# Designing a minibinder against a PqqD family protein

Our target is a PqqD family protein from Bacteroidaceae. The site lies mainly along its strands and adjoining loops, where hydrophobic side chains mix with polar groups, including two arginines.

The target sequence: MKIKENLLERKIGERYFLNSSDNGSCVYIMNETTHKIYSLIKDGKDIPEIIDQLFDEFDVDKIELEADVNACIKDMINAGVIIQ

Our starting binder, 93 residues long: QSISPKPVNLVKLGDDYYLILQNIDEEKYKKVVKVFKKYGIDDVSDYDEDSIYEYENYTVNKNKINDKVIFIVYSTKDKSIYKISKELEKLLN

In silico complex, binder last:
Amino acid sequence: MKIKENLLERKIGERYFLNSSDNGSCVYIMNETTHKIYSLIKDGKDIPEIIDQLFDEFDVDKIELEADVNACIKDMINAGVIIQ
Amino acid sequence: QSISPKPVNLVKLGDDYYLILQNIDEEKYKKVVKVFKKYGIDDVSDYDEDSIYEYENYTVNKNKINDKVIFIVYSTKDKSIYKISKELEKLLN
């Protein structure tokens, strides 16, 4: 999986915005956690690596983390942010 | 989260308001500038320049992408941003 090309990223207030350059309706809003996942994918990490890194960083149940990461990735795929 | 593809969207996230204007071509841009001037946002007349403008009540982020403009107007004050949103919805949506 990879990030769609030509997305412009900006932080505005407490949220991160992805704006598309190649069609007319691509504004995607991220909180801090989603932005971390996005950034790891952009850096070439796979799902197991993302989960391991976030598990090391946060005091959270690993099964709950896996579910949250997969749900977040599914949402980004459905929005066209992630291309498989 | 994704937003609707319509030109004008107002999104409340916690205590923050984001007025998102998308797919703004040069004709629509002129309409946006006129409405913005009514509310003290008067430095955005240059269609071609990416910019961030800080005002007392708003932060205005402008990007031009493929000859279309995206504005993201950030505010923690709800009264004026609802008025701006309503005027722009009438003109653009």

At the outset, binder Gln1 and Ile3 form backbone hydrogen bonds with target Ile29 and Val27, while the binder's strands meet target residues including Arg10, Ile12, Arg15 and Phe17. Every structure and change in binding here comes from computation rather than measurement. Each candidate is built from the running best and compared with it.

## Candidate 1

Gly14Glu + Gln22Asn + Tyr74Glu is predicted to be advantageous and becomes the running best. Binder loop residue Glu14 and nearby Asp16 gain salt bridges to target Arg15. In another loop, the shorter Asn22 adds a hydrogen bond to the target's Cys26 backbone. These gains may outweigh the packing that binder position 74 gives up on target Ile12 and Gly13, though we cannot credit any one replacement.

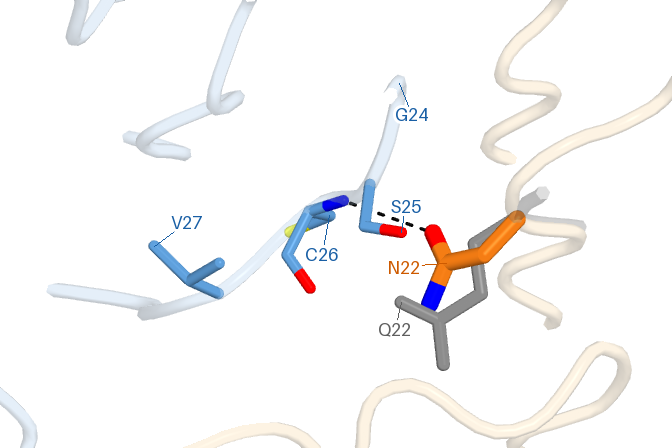
Gln22Asn is shown with the old side chain gray, the new one orange, and target Gly24 through Val27 blue. In every panel, a dashed line is a polar contact in that particular model; some don't hold up in repeat predictions, and the text doesn't count them.

## Candidate 2

Glu14Ile + Tyr18Glu + Asn66Asp is predicted to be severely damaging. No reliable bound arrangement emerges, so we reason from the old contacts. Isoleucine cannot keep the salt bridge to target Arg15, and binder strand position 18 loses the ring that lay against target Arg15 and Phe17.

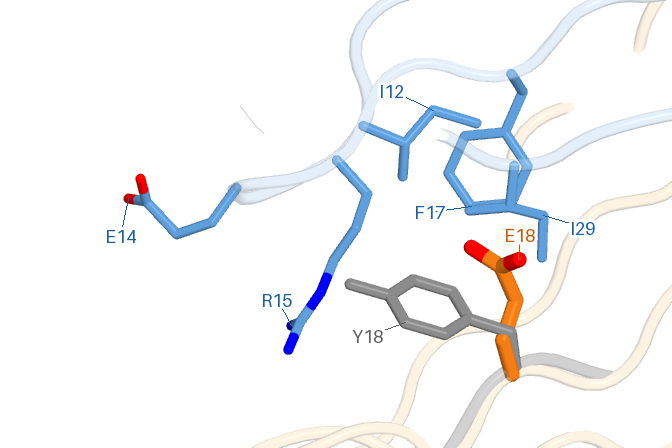
Tyr18Glu is overlaid on the earlier pose, near target Ile12, Arg15 and Phe17.

## Candidate 3

Gln1Asn + Ile3Lys + Glu74Val is predicted to destabilize the complex greatly. Binder positions 1 and 3 both disengage, losing their backbone bonds to target Ile29 and Val27. Charged lysine probably suits this largely hydrophobic stretch poorly. The binder's Val74, like the glutamate before it, only grazes the target.

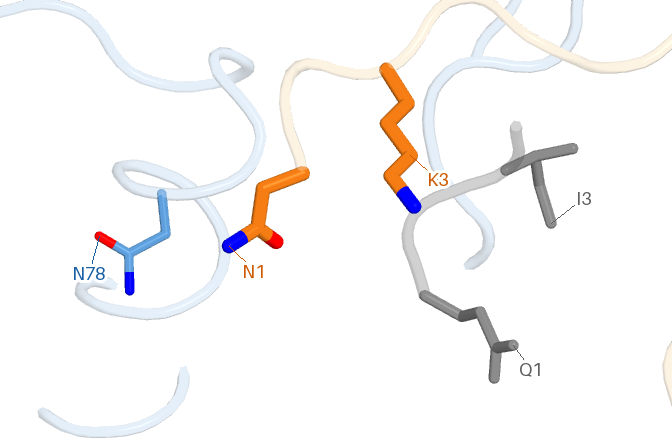
Ile3Lys + Gln1Asn appears near target Asn78, with the old binder overlaid on the new pose.

## Candidate 4

With Gln1Asn + Ile3Lys + Asn22Ser, we get a large predicted destabilization, and the binder cannot be placed with confidence. The replacements plausibly disturb both the N-terminal pairing with the target strand and the hydrogen bond to target Cys26.

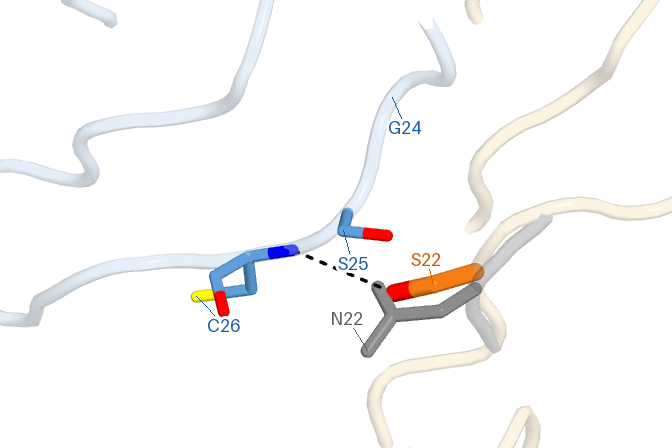
Asn22Ser is shown beside target Gly24, Ser25 and Cys26.

## Candidate 5

Asn22Tyr + Ile65Ser is predicted to be very damaging, leaving no trustworthy pose. Tyrosine may be too bulky where asparagine bonded to target Cys26, and serine lacks the hydrophobic surface that binder Ile65 offered target Leu8.

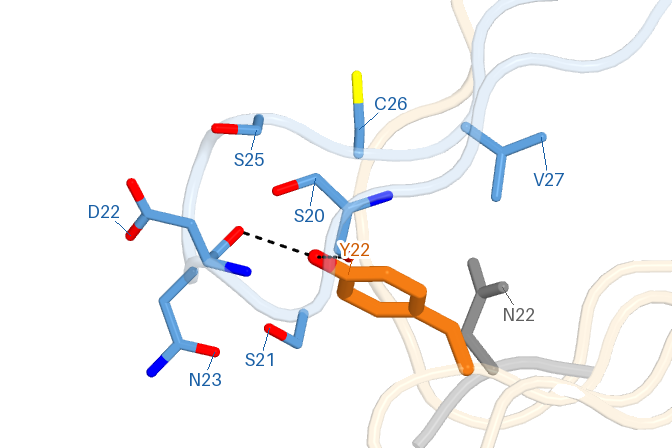
Asn22Tyr appears among target residues including Ser21, Ser25, Cys26 and Val27.

## Candidate 6

Tyr18Phe + Asn63Lys is predicted to destabilize the complex. Binder Phe18 keeps the ring's packing but, lacking a hydroxyl, loses the hydrogen bond to target Arg15. On the binder's fourth strand, Lys63 hardly meets target Arg10, perhaps because like charges repel. Either replacement could be responsible.

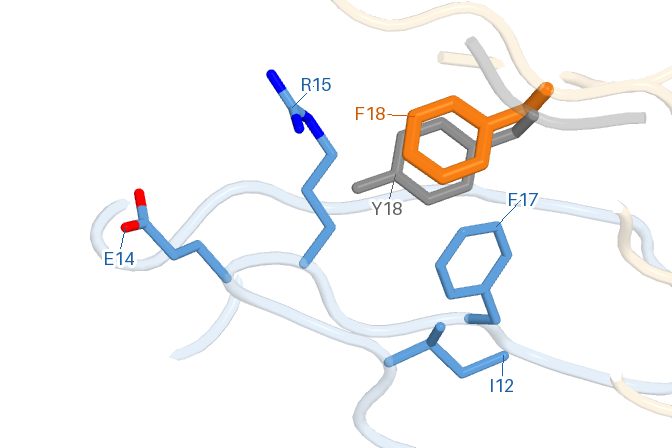
Tyr18Phe is shown with target Ile12, Glu14, Arg15 and Phe17.

## Candidate 7

For Ile3Lys + Asn22Ser, the predicted damage is large. Binder Lys3 leaves the target strand, and Ser22 loses the bond to target Cys26. Even the unchanged binder Gln1 lets go of target Ile29, suggesting that Ile3 helps anchor the whole N-terminus.

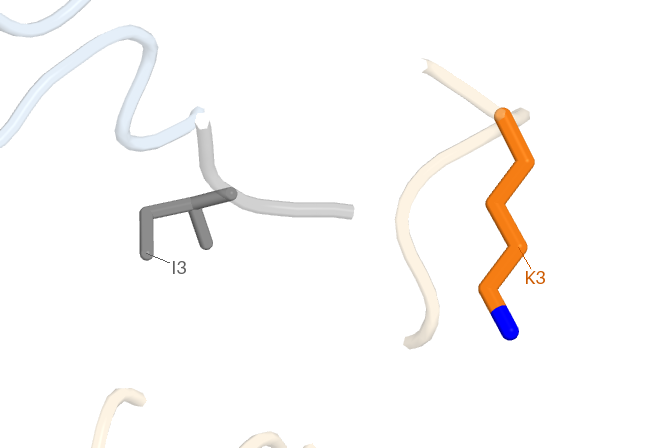
Ile3Lys is shown with the old binder overlaid on the new pose and no target residue near enough to draw.

## Candidate 8

Leu13Val is predicted to be tolerated, and the running best stands. On the binder's first strand, the shorter valine loses target Ile29 but keeps its packing and backbone bond with target Arg15. A new salt bridge from binder Asp50 to target Arg10 may compensate.

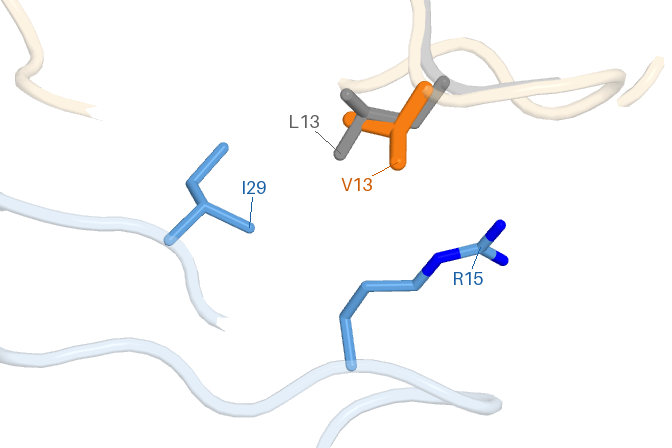
Leu13Val appears beside target Arg15 and Ile29.

## Candidate 9

On its own, Glu74Phe is predicted to be damaging. The ring, on the binder's fifth strand, adds packing against target Ile12 and Gly13, yet binder Ile3, Ile20 and Asn22 all lose contacts with target Cys26. A local gain seems to cost the fit elsewhere.

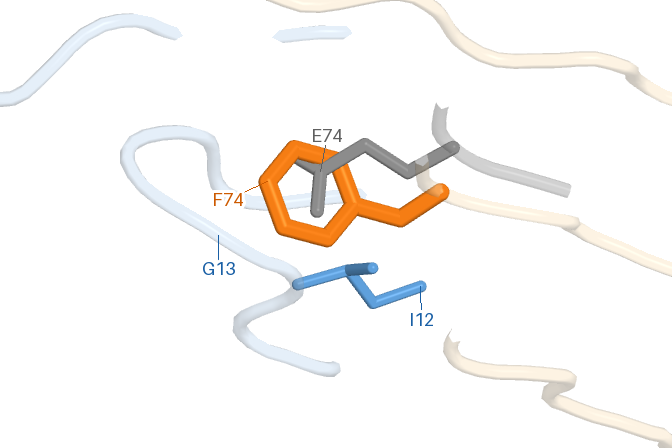
Glu74Phe is shown with target Ile12 and Gly13.

## Candidate 10

Pro5Gln + Glu14Asp + Lys68Leu is predicted to destabilize the complex sharply. Binder Gln5 gains a hydrogen bond to target Ser25, Leu68 settles against target Asn19 and Cys26, and Asp14 keeps the salt bridge. However, binder Leu13 and Asp16 lose bonds to target Arg15. Those losses, or the loss of proline's rigidity, may matter, but the contacts do not clearly explain so large a drop.

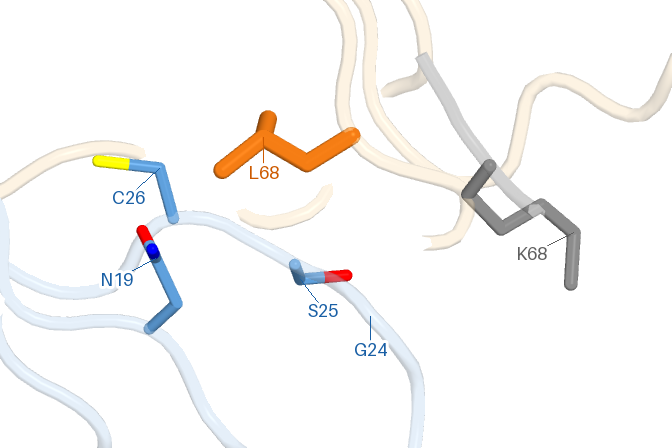
Lys68Leu appears near target Asn19 and Gly24 through Cys26, with the old binder overlaid on the new pose.

## Candidate 11

Leu13Phe is predicted to stabilize the complex, and we carry it forward. The ring keeps leucine's packing against target Arg15 and Ile29 and extends to Met30 and Asn31, although the backbone bond to Arg15 goes. Next door, binder Glu14 gains a hydrogen bond to target Asn31. Broader coverage of this patch is the likely benefit.

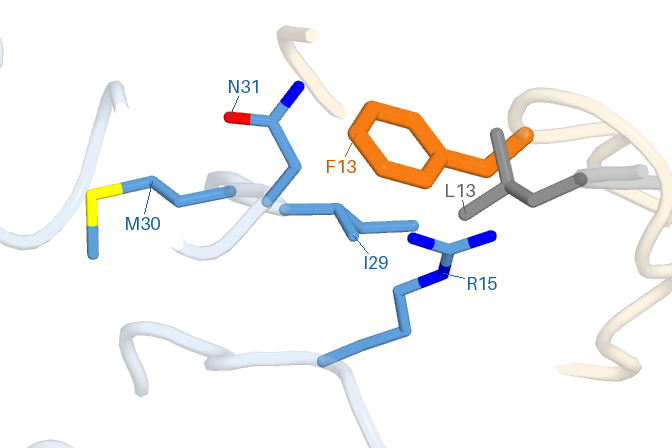
Leu13Phe is shown with target Arg15, Ile29, Met30 and Asn31.

## Candidate 12

Phe13Ile + Asn23Gly + Lys90Ala is predicted to be highly damaging. Isoleucine falls short of target Met30 and Asn31, and binder loop position 23 loses its backbone bond to target Gly24, perhaps through glycine's flexibility. Position 90, in a binder helix, has no lasting target contact either way and seems a less likely cause.

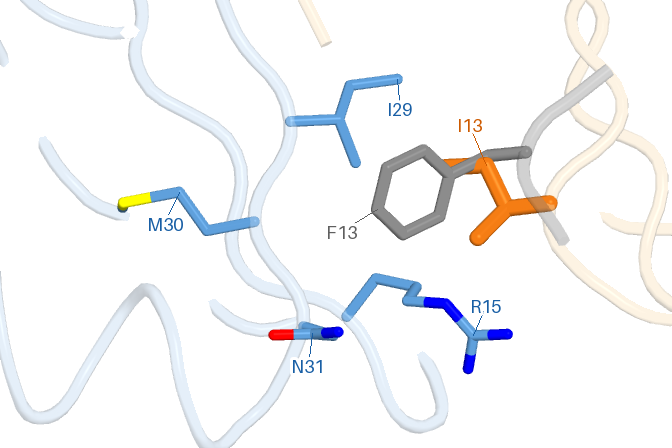
Phe13Ile appears beside target Arg15, Ile29, Met30 and Asn31.

## Candidate 13

Ile20Val leaves predicted binding about unchanged, so we keep isoleucine. Both side chains reach target Cys26 from the binder's second strand, which suggests that the extra methylene group is dispensable.

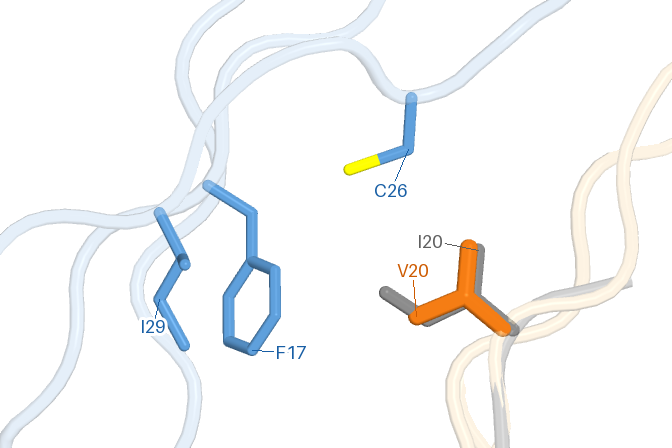
Ile20Val is shown with target Phe17, Cys26 and Ile29.

## Candidate 14

Asn61Ala + Asn63Asp is predicted to be advantageous, giving us a new running best. On the binder's fourth strand, position 63 trades a hydrogen bond to target Asn19 for a salt bridge to target Arg10. The small Ala61 rests against that arginine as well as target Ile12. Charge pairing and closer packing may both contribute.

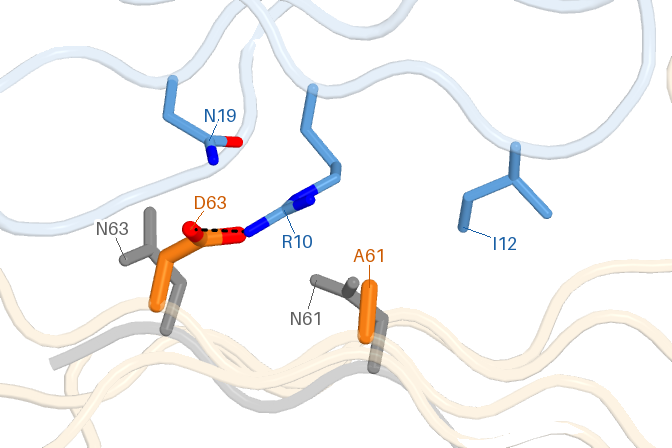
Asn61Ala + Asn63Asp appears with target Arg10, Ile12 and Asn19.

## Candidate 15

Ile3Leu + Glu74Tyr is predicted to destabilize the complex severely. Where isoleucine covered target Cys26 through Ile29, leucine touches only Val27, and both N-terminal backbone bonds disappear. Isoleucine's branching near the backbone may favor this strand-like pairing. Binder Tyr74, which merely brushes target Ile12, could share the blame.

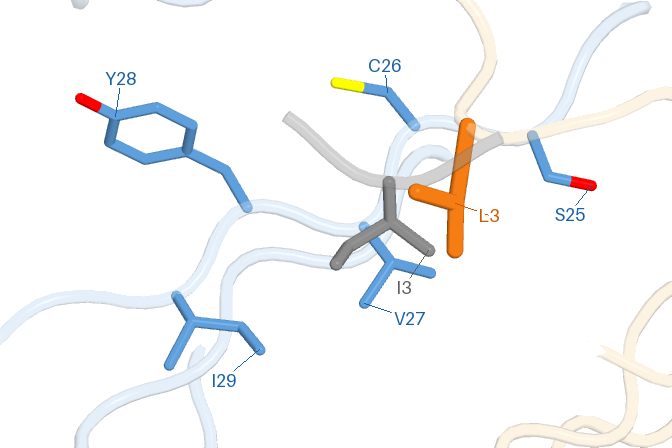
Ile3Leu is shown along target Ser25 through Ile29.

## Candidate 16

Asp63Gly is predicted to be damaging. The salt bridge to target Arg10 disappears, as does binder Ala61's packing against it. New backbone bonds from binder Ser51 and Lys62 to that arginine apparently do not compensate, which supports a role for the aspartate itself.

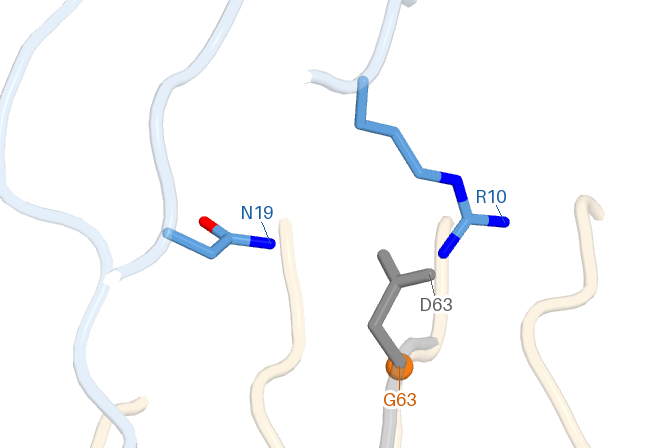
Asp63Gly appears beside target Arg10 and Asn19.

## What this target wants

Our best design is candidate 14, carrying Leu13Phe + Gly14Glu + Gln22Asn + Asn61Ala + Asn63Asp + Tyr74Glu. It is predicted to bind far better than the start, with a confidently modelled interface.

Its sequence: QSISPKPVNLVKFEDDYYLILNNIDEEKYKKVVKVFKKYGIDDVSDYDEDSIYEYENYTVAKDKINDKVIFIVESTKDKSIYKISKELEKLLN

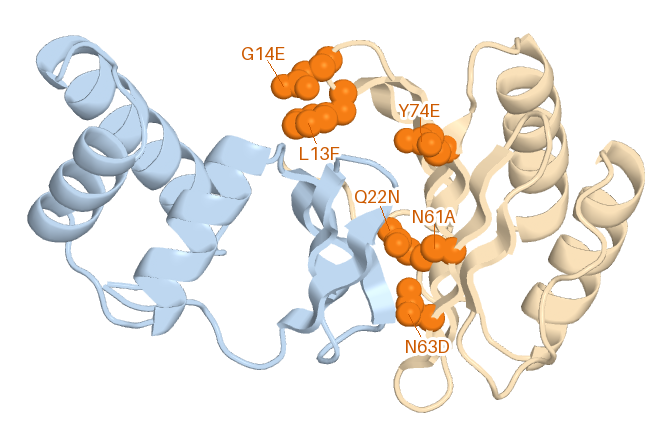
The whole complex shows the target in pale blue and the binder in pale orange, with side chains that differ from the start as orange spheres.

The predictions favor acidic partners for both target arginines: binder Glu14 and Asp16 for Arg15, and binder Asp63, beside a small Ala61, for Arg10. They also favor backbone pairing with target Val27 and Ile29, supported by isoleucine at binder position 3, and a phenylalanine at position 13 that reaches target Met30 and Asn31.

Around these, the favored binder keeps Tyr18 against target Arg15 and Phe17, asparagines at 22 and 23 bonded to the target backbone, and isoleucines at 65, 70 and 72 for packing. Position 20 accepts isoleucine or valine.

The predictions argue against phenylalanine at binder position 74 and glycine at 63. They also disfavor lysine or leucine at 3, glutamate at 18 and lysine at 63, though we see those only alongside other replacements. Above all, they caution against adding local contacts at the expense of the hold on the target strand from Gly24 to Ile29.